The starting design was a 125-residue nanobody (VHH) set against a C-type lectin domain-containing protein from Mytilus. Every structure and outcome here came from a structure prediction model, and no binding was measured.

Target sequence: MKPVFLTLFLVMTVDSVHSTCPFGWIRYDSSCYLFHRSPATWIDSSNYCRSRGAHLATVQSDSEKDFINGMIQNMPGQYWLDGVDDAAEGIWEWASTGEKISNNLWYPGEPNRSSPLEDCMDTSTYYNGLWNDEECNYDHYSICEKPH

Starting nanobody: EVQLVESGGGVVQPGGSLRLSCAASGFKISRRIMYWYRQAAGIERELIAYISIDGNTNYVDSVKGRFTISRDNSENTMYLQMNSLRAEDTGLYYCARPFFSGSGPSRDEKYFGHWGQGTLVTVSS

In silico complex, binder last:
């Protein structure tokens, strides 16, 4: 016995949440993305995304990378992503979850910084959406991501 | 996923003691500088103490000699022993983990990616 009433509730709630991103955000796959073109340090960019219920983008697949690249080719610049380097250990983590980064979408030859300073992950049209390591105090645009 | 859960808050008389706990999951507390902050009503959170990766402790002047920070790596838990409590110690107490592991910390809370929910300490007669 499957009441139509119960099935309708499930479909409506899923479609409502799943089918909409906030105004100005772009849906790709299971996430909403905001390409925030206001330059800021990595820290300020991360906190901006958090203030919107999001995090800096965690670019974990080729398809997500290609989507990001397609977008930034139309809006050129350098964009902060969610990756941070553990300067004491050289271990990269997604800042939003604290989990070690296990996949590899680094631009060939990256990461290449051996500075004692903290390094942060960014991308640009030069990197074609692949990951690059950069000093966290530079002012870059940012990409926020949250579940749709 | 990193989570921090504070506990041990409560109501205590001036001169009393409390021990706060910060249970961590999703990372090893021994591999990070960890911080205690507090927030009184209507003001910004303020740093009160931290413990470095090497186990060195640091305190703001207002709590030196009264508060002791420690950790138990086997329980993945940080503690704040608070003695000789005063009315001005009333507030919501948070533990925090910075965005960057192992670096010398800024006191600015914007450098912290992970906070607990806080545990309330009320010092009143």
């Amino acid at each position: 016995m499957k009441p139509v009433f119960l099935t309708l509730f499930l479909v409506m709630t899923v479609d409502s949440v799943h089918s909409t991103c906030p105004f100005g955000w772009i849906r790709y796959d299971s996430s909403c993305y905001l390409f925030h073109r206001s330059p800021a340090t990595w820290i300020d960019s991360s906190n901006y995304c958090r203030s919107r219920g999001a995090h800096l983008a965690t670019v974990q697949s080729d398809s997500e990378k290609d989507f990001i690249n397609g977008m930034i080719q139309n809006m050129p610049g350098q964009y902060w992503l969610d990756g941070v380097d553990d300067a004491a250990e050289g271990i990269w983590e997604w800042a939003s979850t604290g989990e070690k980064i296990s996949n590899n979408l680094w631009y060939p030859g990256e990461p290449n910084r051996s500075s004692p300073l903290e390094d942060c992950m960014d991308t640009s049209t030069y990197y074609n959406g692949l990951w690059n390591d950069e000093e966290c105090n530079y002012d870059h645009y940012s990409i926020c991501e949250k579940p749709h | 996923e990193v989570q921090l859960v504070e506990s041990g808050g409560g109501v205590v008389q001036p001169g009393g003691s409390l021990r706060l706990s910060c249970a961590a999951s999703g990372f090893k507390i021994s591999r990070r500088i960890m911080y205690w902050y507090r927030q009184a009503a209507g003001i910004e959170r303020e740093l009160i103490a931290y413990i470095s990766i090497d186990g060195n402790t640091n305190y703001v002047d207002s709590v030196k000699g009264r508060f002791t920070i420690s950790r138990d790596n086997s329980e993945n838990t940080m503690y704040l022993q608070m003695n000789s409590l005063r009315a001005e110690d009333t507030g919501l107490y948070y533990c925090a983990r910075p965005f960057f592991s192992g670096s010398g910390p800024s006191r600015d809370e914007k450098y912290f990616g992970h906070w607990g929910q806080g545990t309330l300490v009320t010092v009143s007669s």

Residues were numbered sequentially along each chain, without an antibody scheme. The nanobody sat mainly on its CDR3 loop, with Phe99 and Phe100 against the target helix carrying Trp42 and Ile43, and Lys110, Tyr111 and Gly113 along the same helix. Binder Arg32 and Arg97 formed salt bridges with target Glu93, while binder Val2 and His114 met the target loop at Thr97 and Ser96.

The first mutant, p.Lys110Arg in CDR3, left predicted affinity about the same. Arginine kept lysine's salt bridge with target Asp44 and its backbone hydrogen bond to Asn47, although both this position and binder Phe100 stopped packing against target Ile43. Either positive side chain seemed to suit the acidic neighbour. The starting design remained the running best.

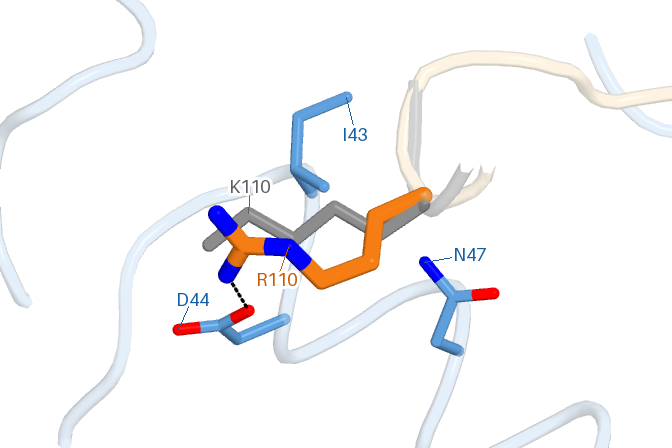
Substitution p.Lys110Arg, with the old side chain gray, the new one orange, and target Ile43, Asp44 and Asn47 blue. Throughout, dashed lines are the polar contacts of just the one model drawn; a bond that most other predictions lack is treated as absent in the text.

With p.Ser106Tyr, also in CDR3, computed binding went up sharply, and this mutant became the running best. Serine had made no lasting target contact, and tyrosine only grazed target Glu118. New packing appeared elsewhere, with binder Glu1, Val2 and Arg31 against target Thr97, Gly98 and Glu89, respectively. The ring may have helped indirectly, by changing how the nanobody was seated.

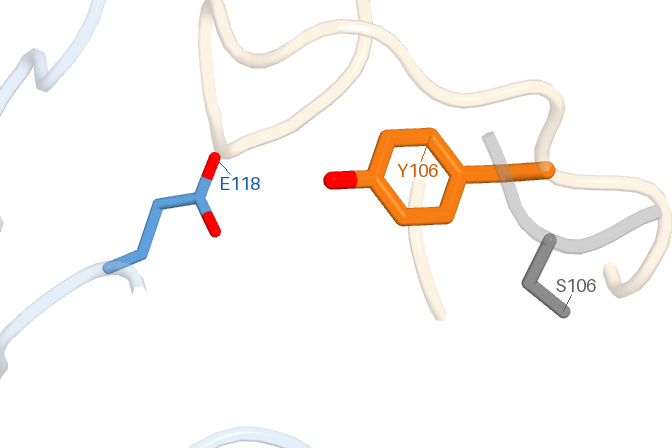
Substitution p.Ser106Tyr beside target Glu118.

Predicted affinity decreased with p.Lys110Thr. The backbone hydrogen bond to target Asn47 survived, but the short, neutral threonine lost the Asp44 salt bridge and the packing against Ile43. Binder Glu1 and Gly102 also lost contacts with target Thr97 and Glu118. Since arginine had given up Ile43 at no evident cost, the missing charge was the likelier cause.

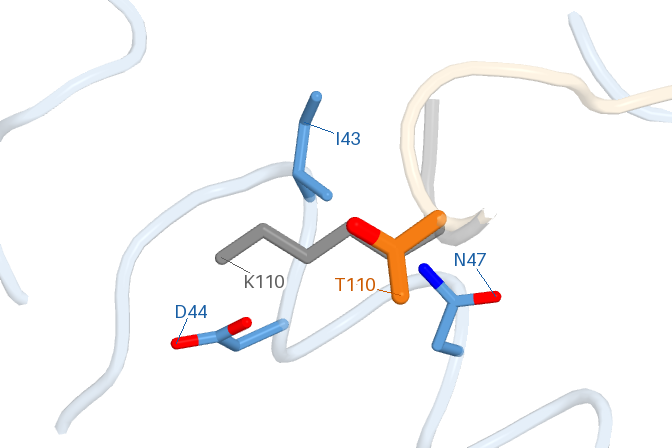
Substitution p.Lys110Thr with target Ile43, Asp44 and Asn47.

In CDR1, p.Arg31Asp made little difference to computed binding and was not kept. Arginine had rested against target Glu89 in a salt bridge, whereas aspartate placed a like charge nearby. Tolerance of this reversal suggested that the pair contributed little, as is common for salt bridges exposed to water.

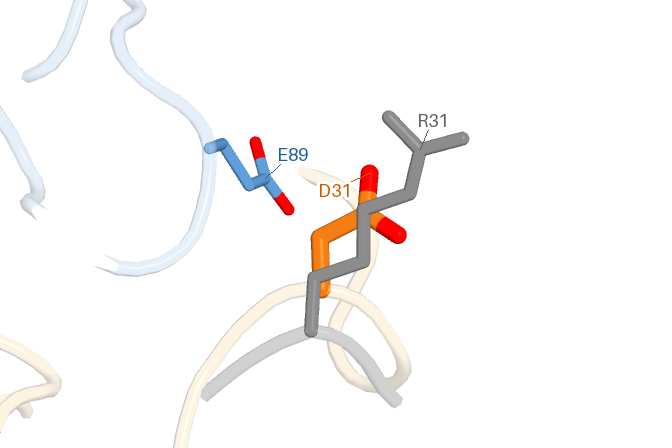
Substitution p.Arg31Asp near target Glu89.

The CDR3 mutant p.Ser101Leu was predicted to bind much more weakly. Serine's hydrogen bond to target Asp86 gave way to leucine packing against Asp86 and Glu93, and binder Glu1 lost its hold on target Thr97 and Glu99. A hydrocarbon side chain probably shielded the carboxylates from water while offering them no polar partner.

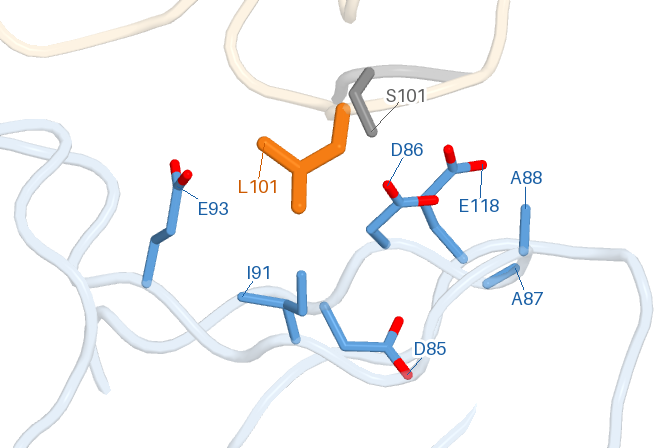
Substitution p.Ser101Leu among target residues including Asp86, Glu93 and Glu118.

After p.Arg31His, predicted affinity was essentially unchanged, and arginine stayed. Histidine still lay against target Glu89, with a hydrogen bond replacing the salt bridge. Together with the aspartate result, this pointed to a permissive position.

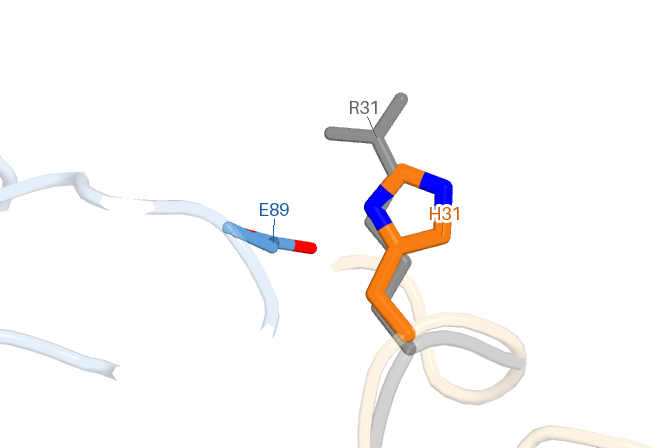
Substitution p.Arg31His beside target Glu89.

With p.His114Thr, at the end of CDR3, the modelled interface deteriorated greatly. Histidine had hydrogen-bonded to the backbone of target Ser96, while threonine found no stable partner, probably for lack of reach. Binder Glu1 also lost contacts with target Thr97 and Glu99, and binder Arg31 no longer packed against target Glu89.

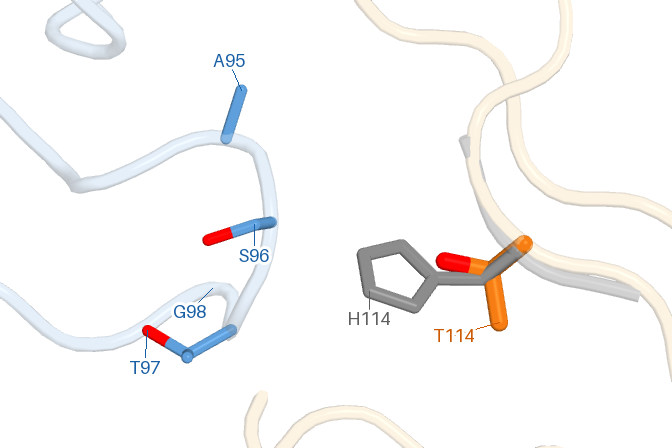
Substitution p.His114Thr by the target loop from Ala95 to Gly98.

The CDR2 substitution p.Ile53Trp made the nanobody far less likely to bind, by the model. Isoleucine had only brushed target Ala88, tryptophan made no persistent contact, and binder Gly102 lost its backbone hydrogen bond to target Glu118. These small changes did not explain so large a drop, though the bulky ring may have disturbed the binder's own loops.

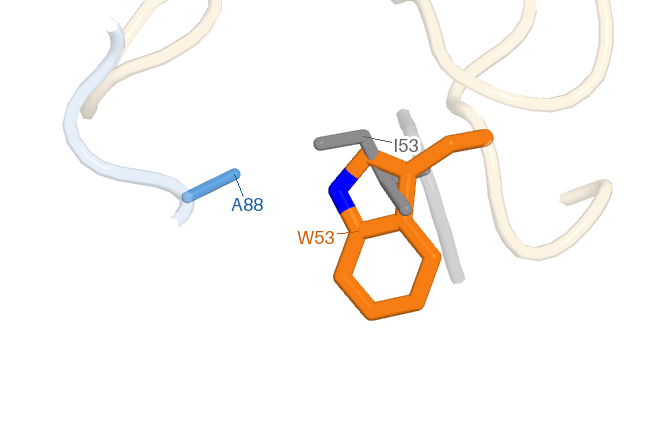
Substitution p.Ile53Trp near target Ala88.

Computed binding went down with p.Phe100Tyr in CDR3. Phenylalanine had occupied a largely nonpolar pocket lined by target Trp42, Ile43, Val84, Glu118, Cys120 and Cys136, and tyrosine kept all but Val84. Elsewhere, binder Ser101 gained a hydrogen bond to the target backbone at Ala87, binder His114 switched from target Ser96 to Ala95, and binder Glu1 slipped off target Thr97. The pocket seemed a poor home for the added hydroxyl.

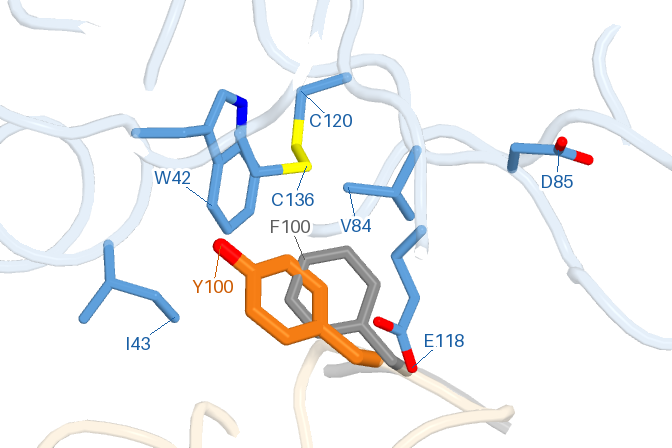
Substitution p.Phe100Tyr among target residues including Trp42, Ile43, Val84 and Cys136.

At the same position, p.Phe100Met decreased predicted affinity. Methionine reached target Trp42, Ile43, Glu118 and Cys136 but missed Val84 and Cys120, and binder Glu1 again left target Thr97. Although hydrophobic, the flexible chain probably filled the pocket less well than a flat ring.

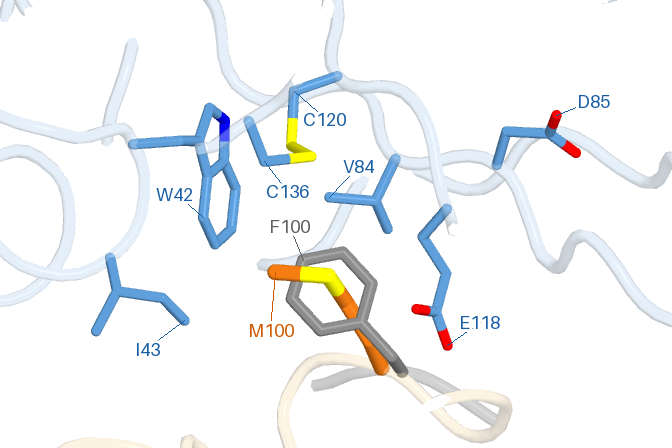
Substitution p.Phe100Met among target residues including Trp42, Val84, Cys120 and Cys136.

The CDR3 mutant p.Tyr111His was about as likely to bind as the running best, by the model, and was not carried forward. Tyrosine had leaned on target Ile43, which the smaller histidine only skimmed. Binder Arg31, Phe99 and Gly102 also lost contacts with target Glu89, Ile43 and Glu118, respectively, without evident cost.

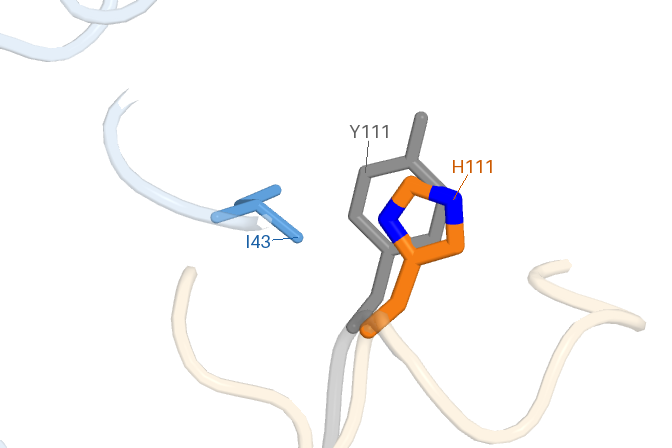
Substitution p.Tyr111His beside target Ile43.

With p.Phe100Ile, predicted affinity decreased steeply. The model could not place the nanobody reliably, so no new contacts could be compared with phenylalanine's fit in the Trp42 pocket of the target. Isoleucine, short and branched near the backbone, fared worse than tyrosine or methionine, suggesting that shape mattered as well as hydrophobicity.

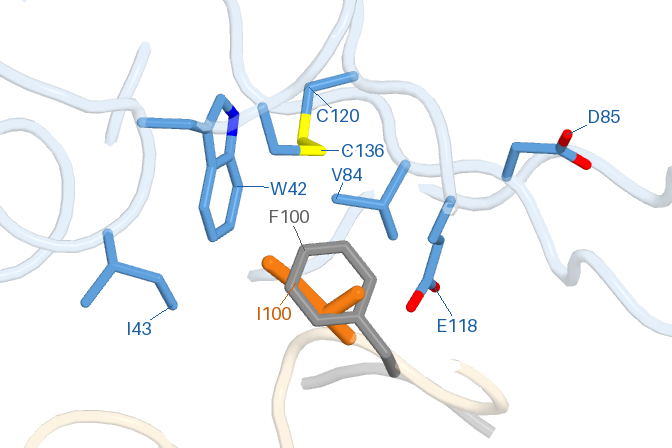
Substitution p.Phe100Ile with target residues including Trp42, Ile43, Glu118 and Cys120.

Computed binding went far down with p.Tyr111Ile. Tyrosine had lain against target Ile43, but this mutant's placement was too uncertain for contacts to be read. Given that histidine had been tolerated with little packing, a flat ring here may have mattered mainly for the shape of CDR3.

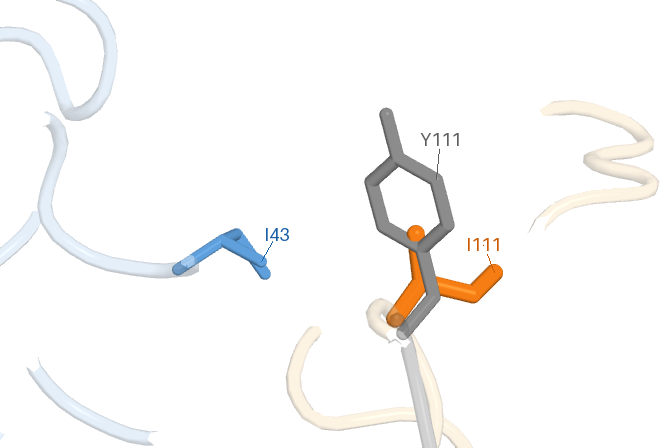
Substitution p.Tyr111Ile with target Ile43.

The modelled interface improved with p.Phe112Met in CDR3, which joined Tyr106 in the running best. Phenylalanine had made only glancing contact with target Arg50, whereas the methionine backbone hydrogen-bonded to it. Binder His114 added a hydrogen bond to the backbone of target Ala95, while binder Arg31 lost its packing against target Glu89. The more flexible side chain may have let the main chain settle against the target.

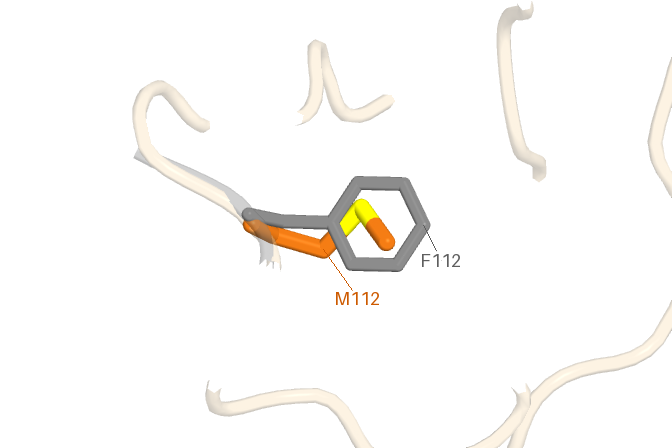
Substitution p.Phe112Met, with no target residue close enough to be drawn.

One residue along, p.Gly113Ile was predicted to bind far more weakly. Isoleucine retained glycine's backbone hydrogen bond to target Arg50 and added packing against Ala95 and Ser96, while binder Phe99 gained contact with target Ser46. However, binder Glu1 and Val2 stopped packing against target Thr97, and Glu1 lost its hydrogen bond to target Glu99. The added bulk may have displaced the binder's N-terminus or strained a backbone shape suited to glycine.

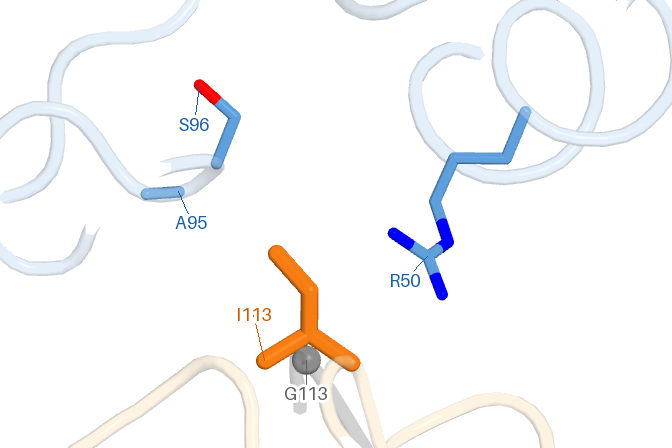
Substitution p.Gly113Ile with target Arg50, Ala95 and Ser96.

Predicted affinity increased with p.Gly104Ile in CDR3, and the substitution entered the running best. Neither residue held a lasting target contact, and the only gain was binder Ser101 packing against target Asp86. Isoleucine may have stiffened the loop in a useful shape, although the contacts did not establish this.

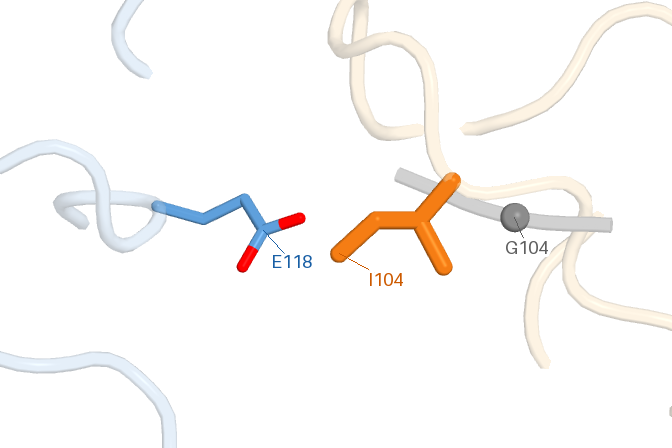
Substitution p.Gly104Ile near target Glu118.

The mutant p.Met112Glu was much less likely to bind, by the model. The methionine backbone had bonded to target Arg50, but glutamate yielded no dependable arrangement of the complex, despite its opposite charge to that arginine. Since phenylalanine and methionine had both been accommodated, the loop probably needed a nonpolar side chain here.

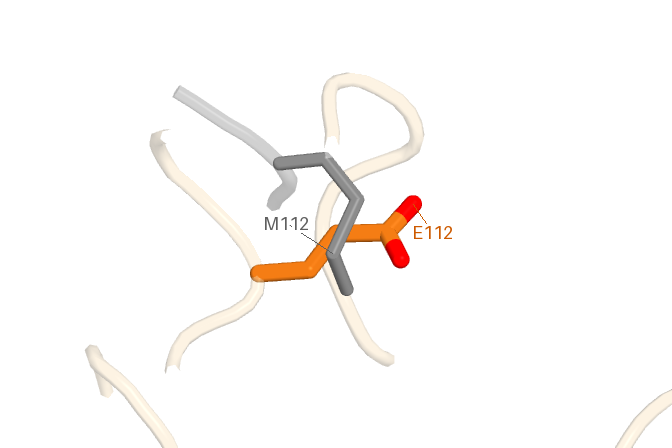
Substitution p.Met112Glu, with no target residue near enough to be shown.

The best design overall carried p.Gly104Ile, p.Ser106Tyr and p.Phe112Met. Its interface was modelled with confidence, and it was predicted to bind much more tightly than the start.

Final nanobody: EVQLVESGGGVVQPGGSLRLSCAASGFKISRRIMYWYRQAAGIERELIAYISIDGNTNYVDSVKGRFTISRDNSENTMYLQMNSLRAEDTGLYYCARPFFSGSIPYRDEKYMGHWGQGTLVTVSS

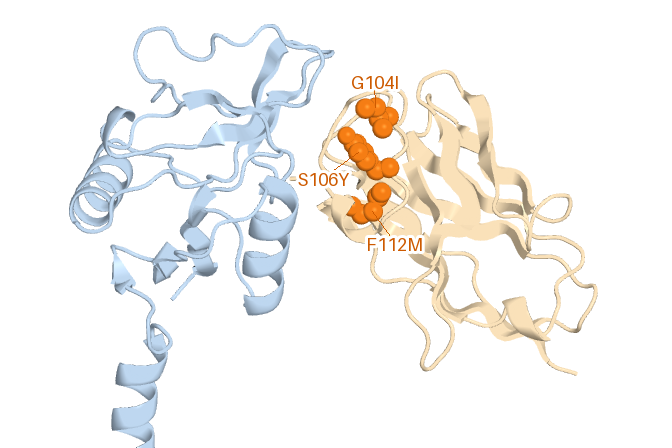
The whole final complex, with the target pale blue, the binder pale orange and the side chains that differ from the start as orange spheres.

Against this target, the predictions favored a CDR3 with a hydrophobic centre and polar partners around it. Binder Phe99 and Phe100 covered target Trp42 and Ile43, and phenylalanine outperformed every replacement tried at 100. Around them, the model preferred a small hydrogen-bonding residue at 101 for target Asp86, a positive charge at 110 for target Asp44, a flat ring at 111, and histidine at 114 for the target backbone at Ala95 and Ser96. The salt bridges from binder Arg32 and Arg97 to target Glu93 persisted, as did the contact of binder Val2 with target Thr97, but these positions went untested.

The predicted gains came from side chains with little direct target contact: isoleucine at 104, tyrosine at 106 and methionine at 112, which probably shaped the loop. Binder position 31 tolerated varied chemistry. The predictions disfavored leucine at 101 among the target's acidic residues, a negative charge at 112, and added bulk at 53 or 113, even when that bulk made new contacts.